# Minibinder substitutions against a predicted bacterial NUDIX-family NTP pyrophosphohydrolase

Target sequence: MKNSAGLLIYRNIDNRIEVFLVHPGGPFWKNKDAASWSIPKGEFEEGEDPLEAAKREFSEETNLEVPEGKLVALEPVKQPSRKIVHVWYLKGNLDDSLIRSNMFELEWPPKSGKMQEFPEVDKANWYSLGEAKYKIHKGQIAIIEQLEKALGLQPIMPLSEAENTRQGSLF

Starting binder, the first reference: QSSGETSAEALRDLRYAIEYGEKYREERDEFSILEEAAYSLIEDLEEMLEAGDVDVDPEEIREAIRKAKRVFQ

Structure prediction before any mutation:
């Protein structure tokens, strides 16, 4: 069984709850936006403290500092790959324009003999809860729902890009 | 509008992810990245199969999905 750990960071800006999500880099994700974003997370081995792994993966994927604050564990989420994702949430603020991700290498284009580097994370953004449910991997929507419950909020429907740009006042 | 991935394109990409998963199996970070991509492609292909929205032989899709699950298990 594989385990991942990650952080769900939220903020309250002008009475709107937003969450910090990252988009995976590399050629398989270049043209994907909906249902493709994630909390910052990564795999860890047995014997590593899951919270420390979540902090390590956050730093590796973003090169940002974890905000000061109370870290609260959520119930782990099982992914379609049978991977278990352990999540802590905290309130904080980050400048998503300052991310700098670790790189990985692949031979690309396929069978070209050319090794290229790609960032593990190619962008980050803050999303309202509704937009986050539209952007995030479907297997991670439960993570957003757990945050809503922890904050005493009513469940928010996913918002498409078109619906979000109509300036709906949902939070 | 019709910016969605076709089943032929998704199948091609899944086959690449499988091949790279086998090549990079000893590289934890790369393997994990490829696994995430493969399962996203599997979800897309399963939805296309269920909807009947496929432009390739459905059995080729099912075979690729089975292989991906073996490689990334």
């Amino acid at each position: 069984m594989k385990n991942s750990a990650g952080l769900l960071i939220y903020r309250n800006i002008d009475n709107r709850i937003e969450v910090f999500l990252v988009h995976p880099g590399g050629p398989f994700w270049k043209n994907k936006d909906a249902a493709s974003w994630s909390i910052p997370k990564g795999e860890f081995e047995e014997g590593e403290d899951p919270l420390e792994a979540a902090k390590r993966e956050f730093s590796e994927e973003t090169n940002l500092e974890v905000p000061e604050g109370k870290l609260v564990a959520l119930e782990p989420v099982k992914q379609p790959s049978r991977k278990i994702v352990h999540v802590w949430y905290l309130k904080g603020n980050l400048d998503d324009s300052l991310i700098r991700s670790n790189m990985f290498e692949l031979e690309w284009p396929p069978k070209s003999g050319k090794m290229q580097e790609f960032p593990e994370v190619d962008k980050a953004n803050w999303y309202s809860l509704g937009e986050a449910k539209y952007k995030i991997h479907k297997g991670q929507i439960a993570i957003i729902e757990q945050l809503e419950k922890a904050l005493g909020l009513q469940p928010i429907m996913p918002l498409s890009e078109a619906e979000n740009t109509r300036q709906g006042s949902l939070f | 509008q019709s910016s969605g991935e076709t089943s032929a394109e998704a199948l091609r990409d899944l086959r690449y992810a499988i091949e790279y998963g086998e090549k990079y199996r000893e590289e934890r970070d790369e393997f994990s990245i490829l696994e995430e991509a493969a399962y996203s492609l599997i979800e897309d292909l399963e939805e296309m199969l269920e909807a009947g929205d496929v432009d390739v032989d459905p059995e080729e899709i099912r075979e690729a999905i089975r292989k991906a699950k073996r490689v990334f298990q």

All structures and binding outcomes described here were computed predictions rather than measurements.

1. The first candidate changed binder tyrosine 16 to aspartate and aspartate 29 to arginine. Tyr16, in helix 1, had rested on target Phe28 and Pro110, while Asp29, in helix 2, sat near the like-charged target Glu120. It ranked higher and became the reference. Asp16 kept both contacts, and Arg29 formed salt bridges with target Glu60 and Glu120. Turning repulsion into attraction probably helped, although neither substitution was tested alone.

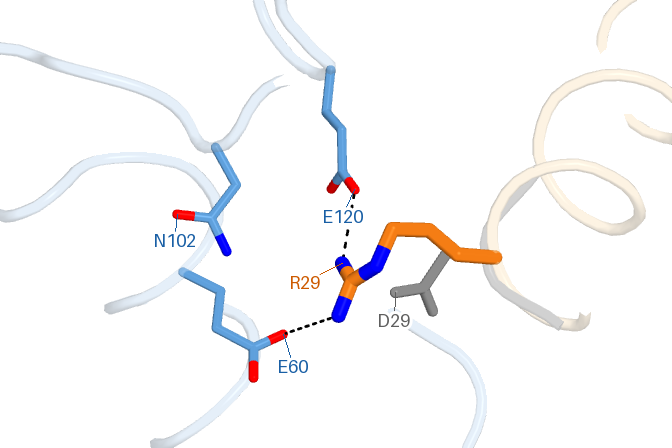
Aspartate 29 to arginine near target Glu60, Asn102 and Glu120, with the old side chain gray, the new one orange and target residues blue. The close-ups each come from a single predicted structure, whose polar contacts are dashed; the discussion ignores those that don't recur across predictions.

2. Binder glutamate 5 to methionine, in the N-terminal loop, was paired with leucine 41 to tyrosine in helix 2. Both old residues had grazed target Lys32, and Leu41 also brushed target Phe28. The pair ranked higher and was carried forward. Met5 remained marginal, but Tyr41 lay against Lys32 and hydrogen-bonded to the Phe28 backbone. That made the tyrosine a plausible, though unproven, contributor.

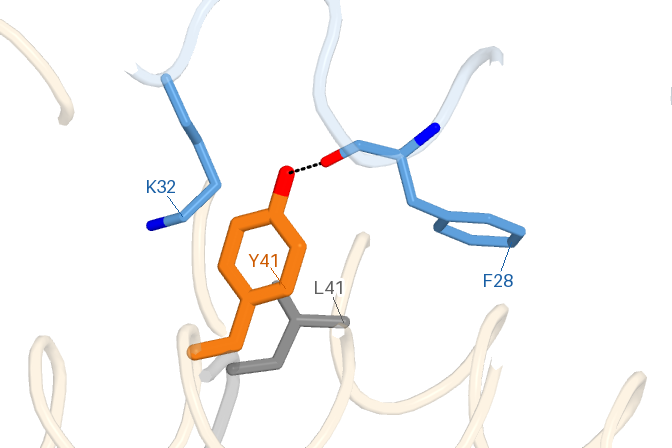
Leucine 41 to tyrosine beside target Phe28 and Lys32.

3. In binder helix 2, glutamate 35 to lysine came with alanine 37 to serine. Glu35 had formed a salt bridge with target Lys2 while lying near target Glu43, and Ala37 had nestled against target Phe28 and Trp29. This candidate ranked far lower and was dropped. Lys35 made only glancing contacts, while Ser37 kept its aromatic neighbors and hydrogen-bonded to Trp29. A positive charge near Lys2, a hydroxyl in a nonpolar spot, or both could have been responsible.

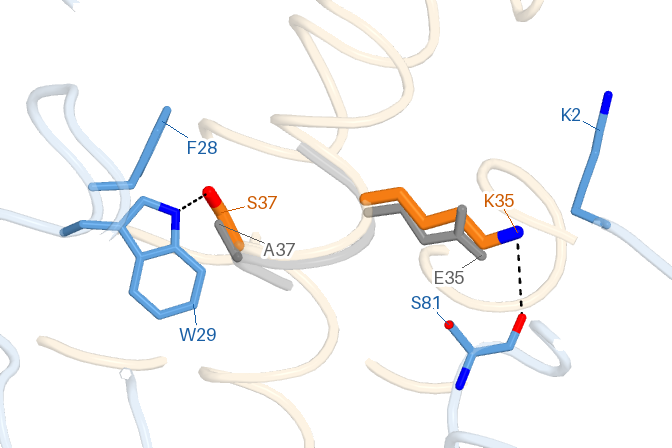
Alanine 37 to serine and glutamate 35 to lysine, with target Lys2, Phe28, Trp29 and Ser81.

4. Next came binder glutamate 19 to glycine, at a helix 1 position that had only skimmed target Lys111. The ranking was essentially unchanged, and the reference stayed. Gly19 had no lasting contact, and the pose shifted: binder Tyr20 left target Leu106, Glu107 and Pro110 for Pro27, while binder Arg29 reached target Glu61. The new contacts may have offset those lost.

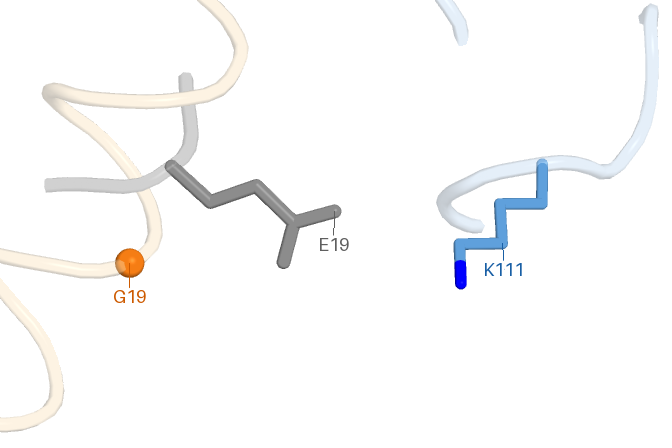
Glutamate 19 to glycine near target Lys111.

5. Binder tyrosine 39 to arginine replaced a helix 2 ring that had lain across target Pro80 and Ser81. The candidate ranked far below the reference and was discarded. Arg39 touched Ser81 but not Pro80, and binder Ser32 lost its hydrogen bond to target Glu43. Aromatic rings stack well on proline, and a flexible, charged chain was probably a poor replacement, especially near target Arg82 and Lys83.

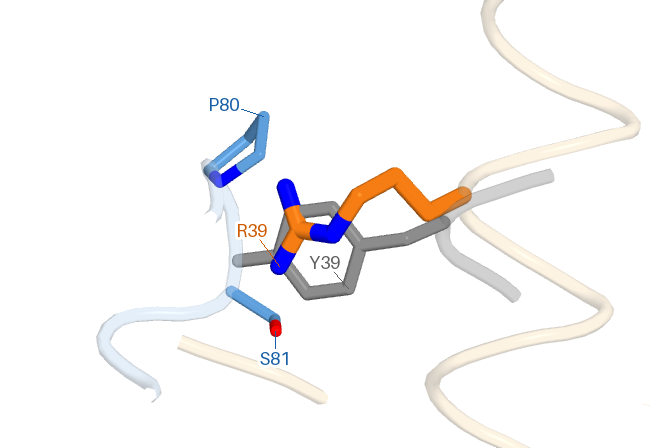
Tyrosine 39 to arginine beside target Pro80 and Ser81.

6. Binder alanine 17 to leucine enlarged a helix 1 side chain that touched target Phe28. It ranked higher, giving a new reference. Leu17 still met Phe28 and likely covered more of its ring. Elsewhere, binder Leu34 gained contact with target Leu106 and binder Glu19 paired with target Lys111, while binder Ala37 lost touch with Phe28.

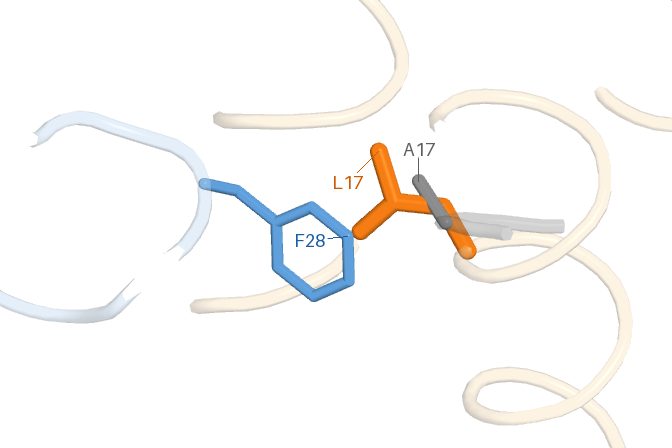
Alanine 17 to leucine next to target Phe28.

7. The same binder position, resting on target Phe28, was changed again, from leucine 17 to glutamate. This ranked far lower, so leucine stayed. The complex could not be modelled with confidence, leaving no new contacts to interpret. The order of leucine, then alanine, then glutamate suggested that the site favored nonpolar bulk and penalized a charge against the ring.

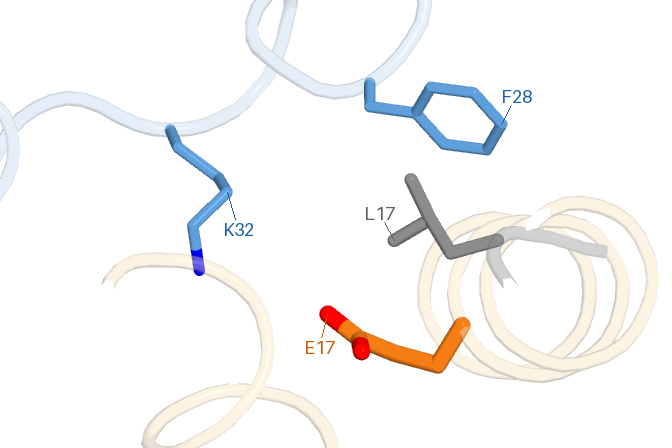
Leucine 17 to glutamate, laid onto the earlier design's pose, with target Phe28 and Lys32.

8. Binder isoleucine 33 to threonine was combined with alanine 37 to aspartate, both in helix 2. Ile33 had leaned on target Phe104 and Glu120, and Ala37 on target Trp29. Together they ranked far lower and were not kept. Thr33 made no persistent contact, Asp37 touched and hydrogen-bonded to Trp29, and binder Tyr24 let go of target Leu106 and Glu107. Lost hydrophobic contact or a partly buried charge could each have explained the drop.

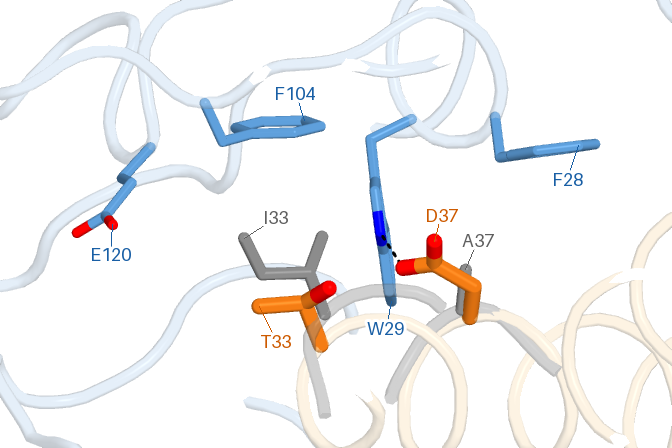
Alanine 37 to aspartate and isoleucine 33 to threonine, with target Phe28, Trp29, Phe104 and Glu120.

9. This candidate carried binder glutamate 35 to serine and tyrosine 41 to asparagine. Glu35 had bridged to target Lys2 close to target Glu43, while Tyr41 had contacted target Phe28 and Lys32 and bonded to the Phe28 backbone. It ranked level with the reference, which was retained. Ser35 disengaged and Asn41 only brushed Lys32, so neither old side chain appeared essential. Glu35's attraction and repulsion may have roughly cancelled, but the contacts did not explain why Tyr41 could be spared.

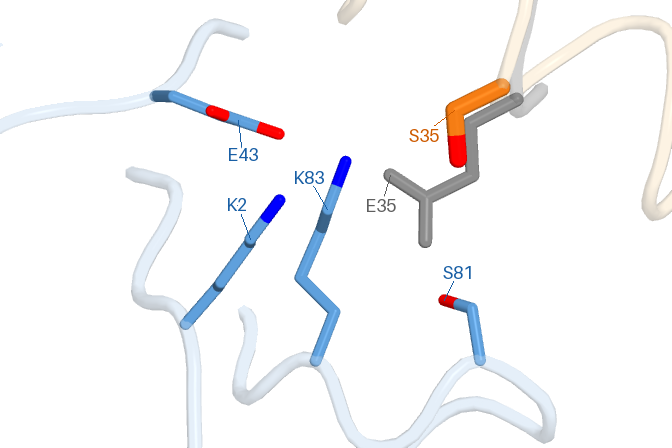
Glutamate 35 to serine, with target Lys2, Glu43, Ser81 and Lys83.

10. Binder serine 32 to aspartate, in helix 2, accompanied glutamine 73 to methionine at the C-terminus. Ser32 had hydrogen-bonded to target Glu43, and Gln73 had grazed target Arg82. The ranking held steady, and neither substitution was adopted. Asp32 gained a salt bridge with target Lys2 but pressed against the like-charged Glu43, probably an even trade. Met73 stayed peripheral.

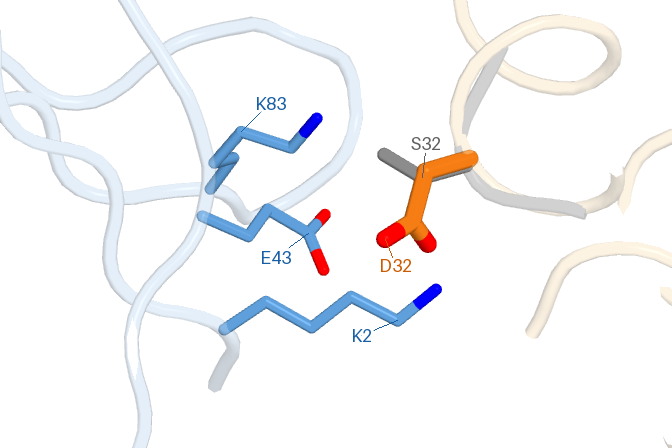
Serine 32 to aspartate among target Lys2, Glu43 and Lys83.

11. Binder isoleucine 33 to leucine was tried with glutamate 35 to alanine. Ile33 had contacted target Phe104 and Glu120, and Glu35 had sat near target Lys2 and Glu43. The result ranked about the same, leaving the reference in place. Leu33 preserved both contacts, suggesting that a similarly sized hydrophobic residue sufficed. Ala35 lost contact with the target, further evidence that the Lys2 salt bridge was dispensable.

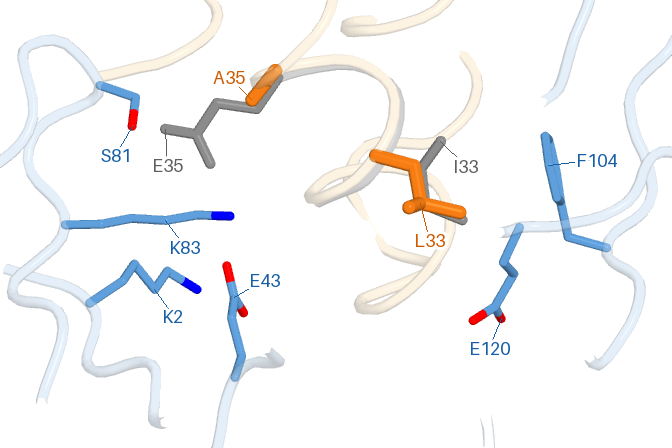
Isoleucine 33 to leucine and glutamate 35 to alanine, with target Lys2, Glu43, Ser81, Lys83, Phe104 and Glu120.

12. Binder arginine 28 to lysine altered a helix 2 residue that had formed salt bridges with target Glu43 and Glu45. The candidate ranked neither higher nor lower, and arginine remained. Lys28 paired only with Glu45, so a positive charge reaching that residue seemed to be enough.

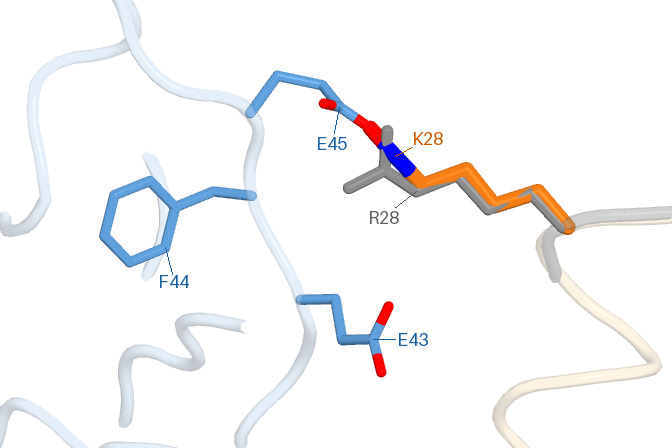
Arginine 28 to lysine near target Glu43, Phe44 and Glu45.

13. Binder alanine 10 to leucine, in helix 1, was joined by glutamate 30 to lysine in helix 2. Ala10 had no regular target contact, and Glu30 had just reached target Glu105. This candidate ranked higher and took over as the reference. Lys30 hydrogen-bonded to the Glu105 backbone, while Leu10 stayed off the target. Removing a negative charge beside an acidic strand may have helped, as might an effect of Leu10 on the binder's own fold.

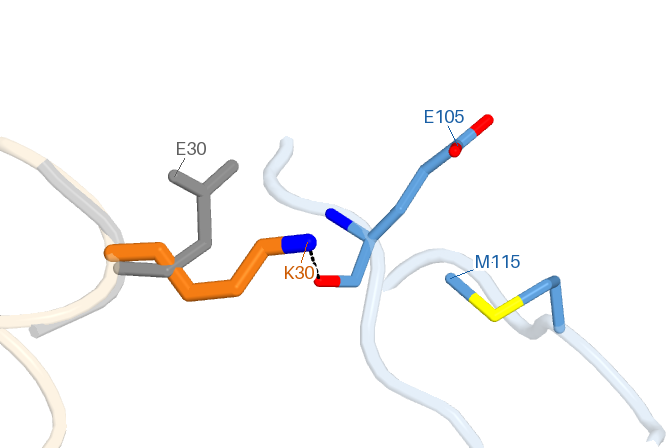
Glutamate 30 to lysine near target Glu105 and Met115.

14. Binder serine 32 to arginine replaced a residue that had touched and hydrogen-bonded to target Glu43. It ranked on a par with the reference and was set aside. Arg32 formed a salt bridge with Glu43 but crowded the like-charged target Lys2. This mirrored the aspartate result: between opposite charges, either sign apparently gained one partner and repelled the other.

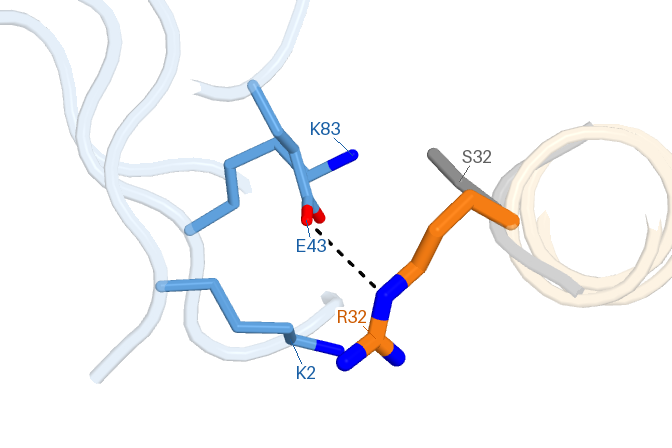
Serine 32 to arginine among target Lys2, Glu43 and Lys83.

15. Binder glutamate 27 to aspartate came with lysine 30 to leucine. Glu27, in a loop, had no stable target contact, while Lys30 had bonded to the backbone of target Glu105. No real change in rank followed, and the reference stood. Asp27 remained unengaged, and Leu30 settled against target Phe104. That nonpolar contact may have replaced the hydrogen bond, or avoiding a negative charge may have been what mattered.

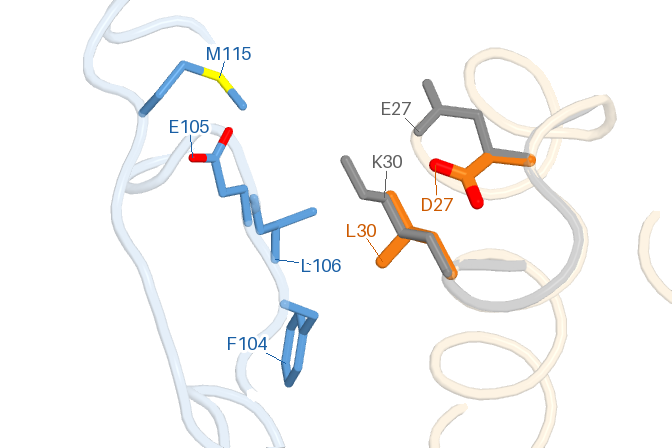
Lysine 30 to leucine and glutamate 27 to aspartate, with target Phe104, Glu105, Leu106 and Met115.

Candidate 13 was the best overall, ranking far higher than the start, with a confidently predicted interface. It carried Met5, Leu10, Asp16, Leu17, Arg29, Lys30 and Tyr41.

Final binder: QSSGMTSAELLRDLRDLIEYGEKYREERRKFSILEEAAYSYIEDLEEMLEAGDVDVDPEEIREAIRKAKRVFQ

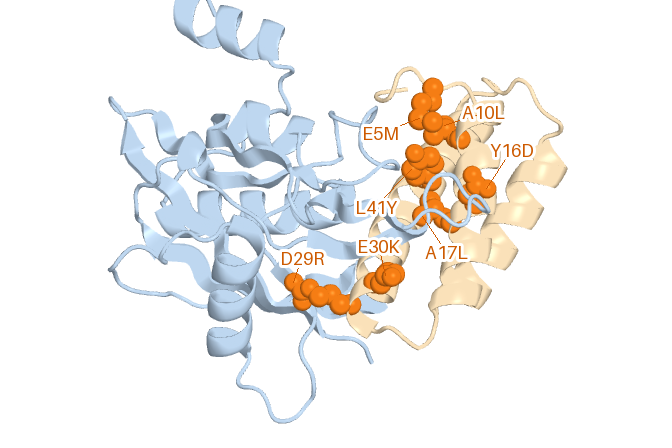
The final complex, with the target pale blue, the binder pale orange and side chains that differ from the start as orange spheres.

The predictions favored a binder that covered the target's exposed nonpolar residues. That meant leucine at binder position 17 against target Phe28, isoleucine or leucine at 33 against target Phe104, and tyrosine at 39 over target Pro80. Alanine at 37 suited target Trp29, although its polar replacements were only tried alongside other substitutions. Binder Tyr20, never varied, spanned target Phe28, Leu106, Trp108 and Pro110.

Around this core, the predictions favored arginine at binder position 29, facing target Glu57, Glu60 and Glu120, and accepted arginine or lysine at 28, facing target Glu45. Lysine and leucine both served at 30. Binder Glu36, Asp44 and Glu47, also unvaried, paired with target lysines. Position 32 tolerated serine or either charge, and 35 and 41 tolerated smaller neutral residues.

The clearest things to avoid, for predicted binding, were glutamate at binder position 17 and arginine at 39. Lysine at 35, threonine at 33 and serine or aspartate at 37 were also suspect, each having appeared only in a pair that ranked far lower.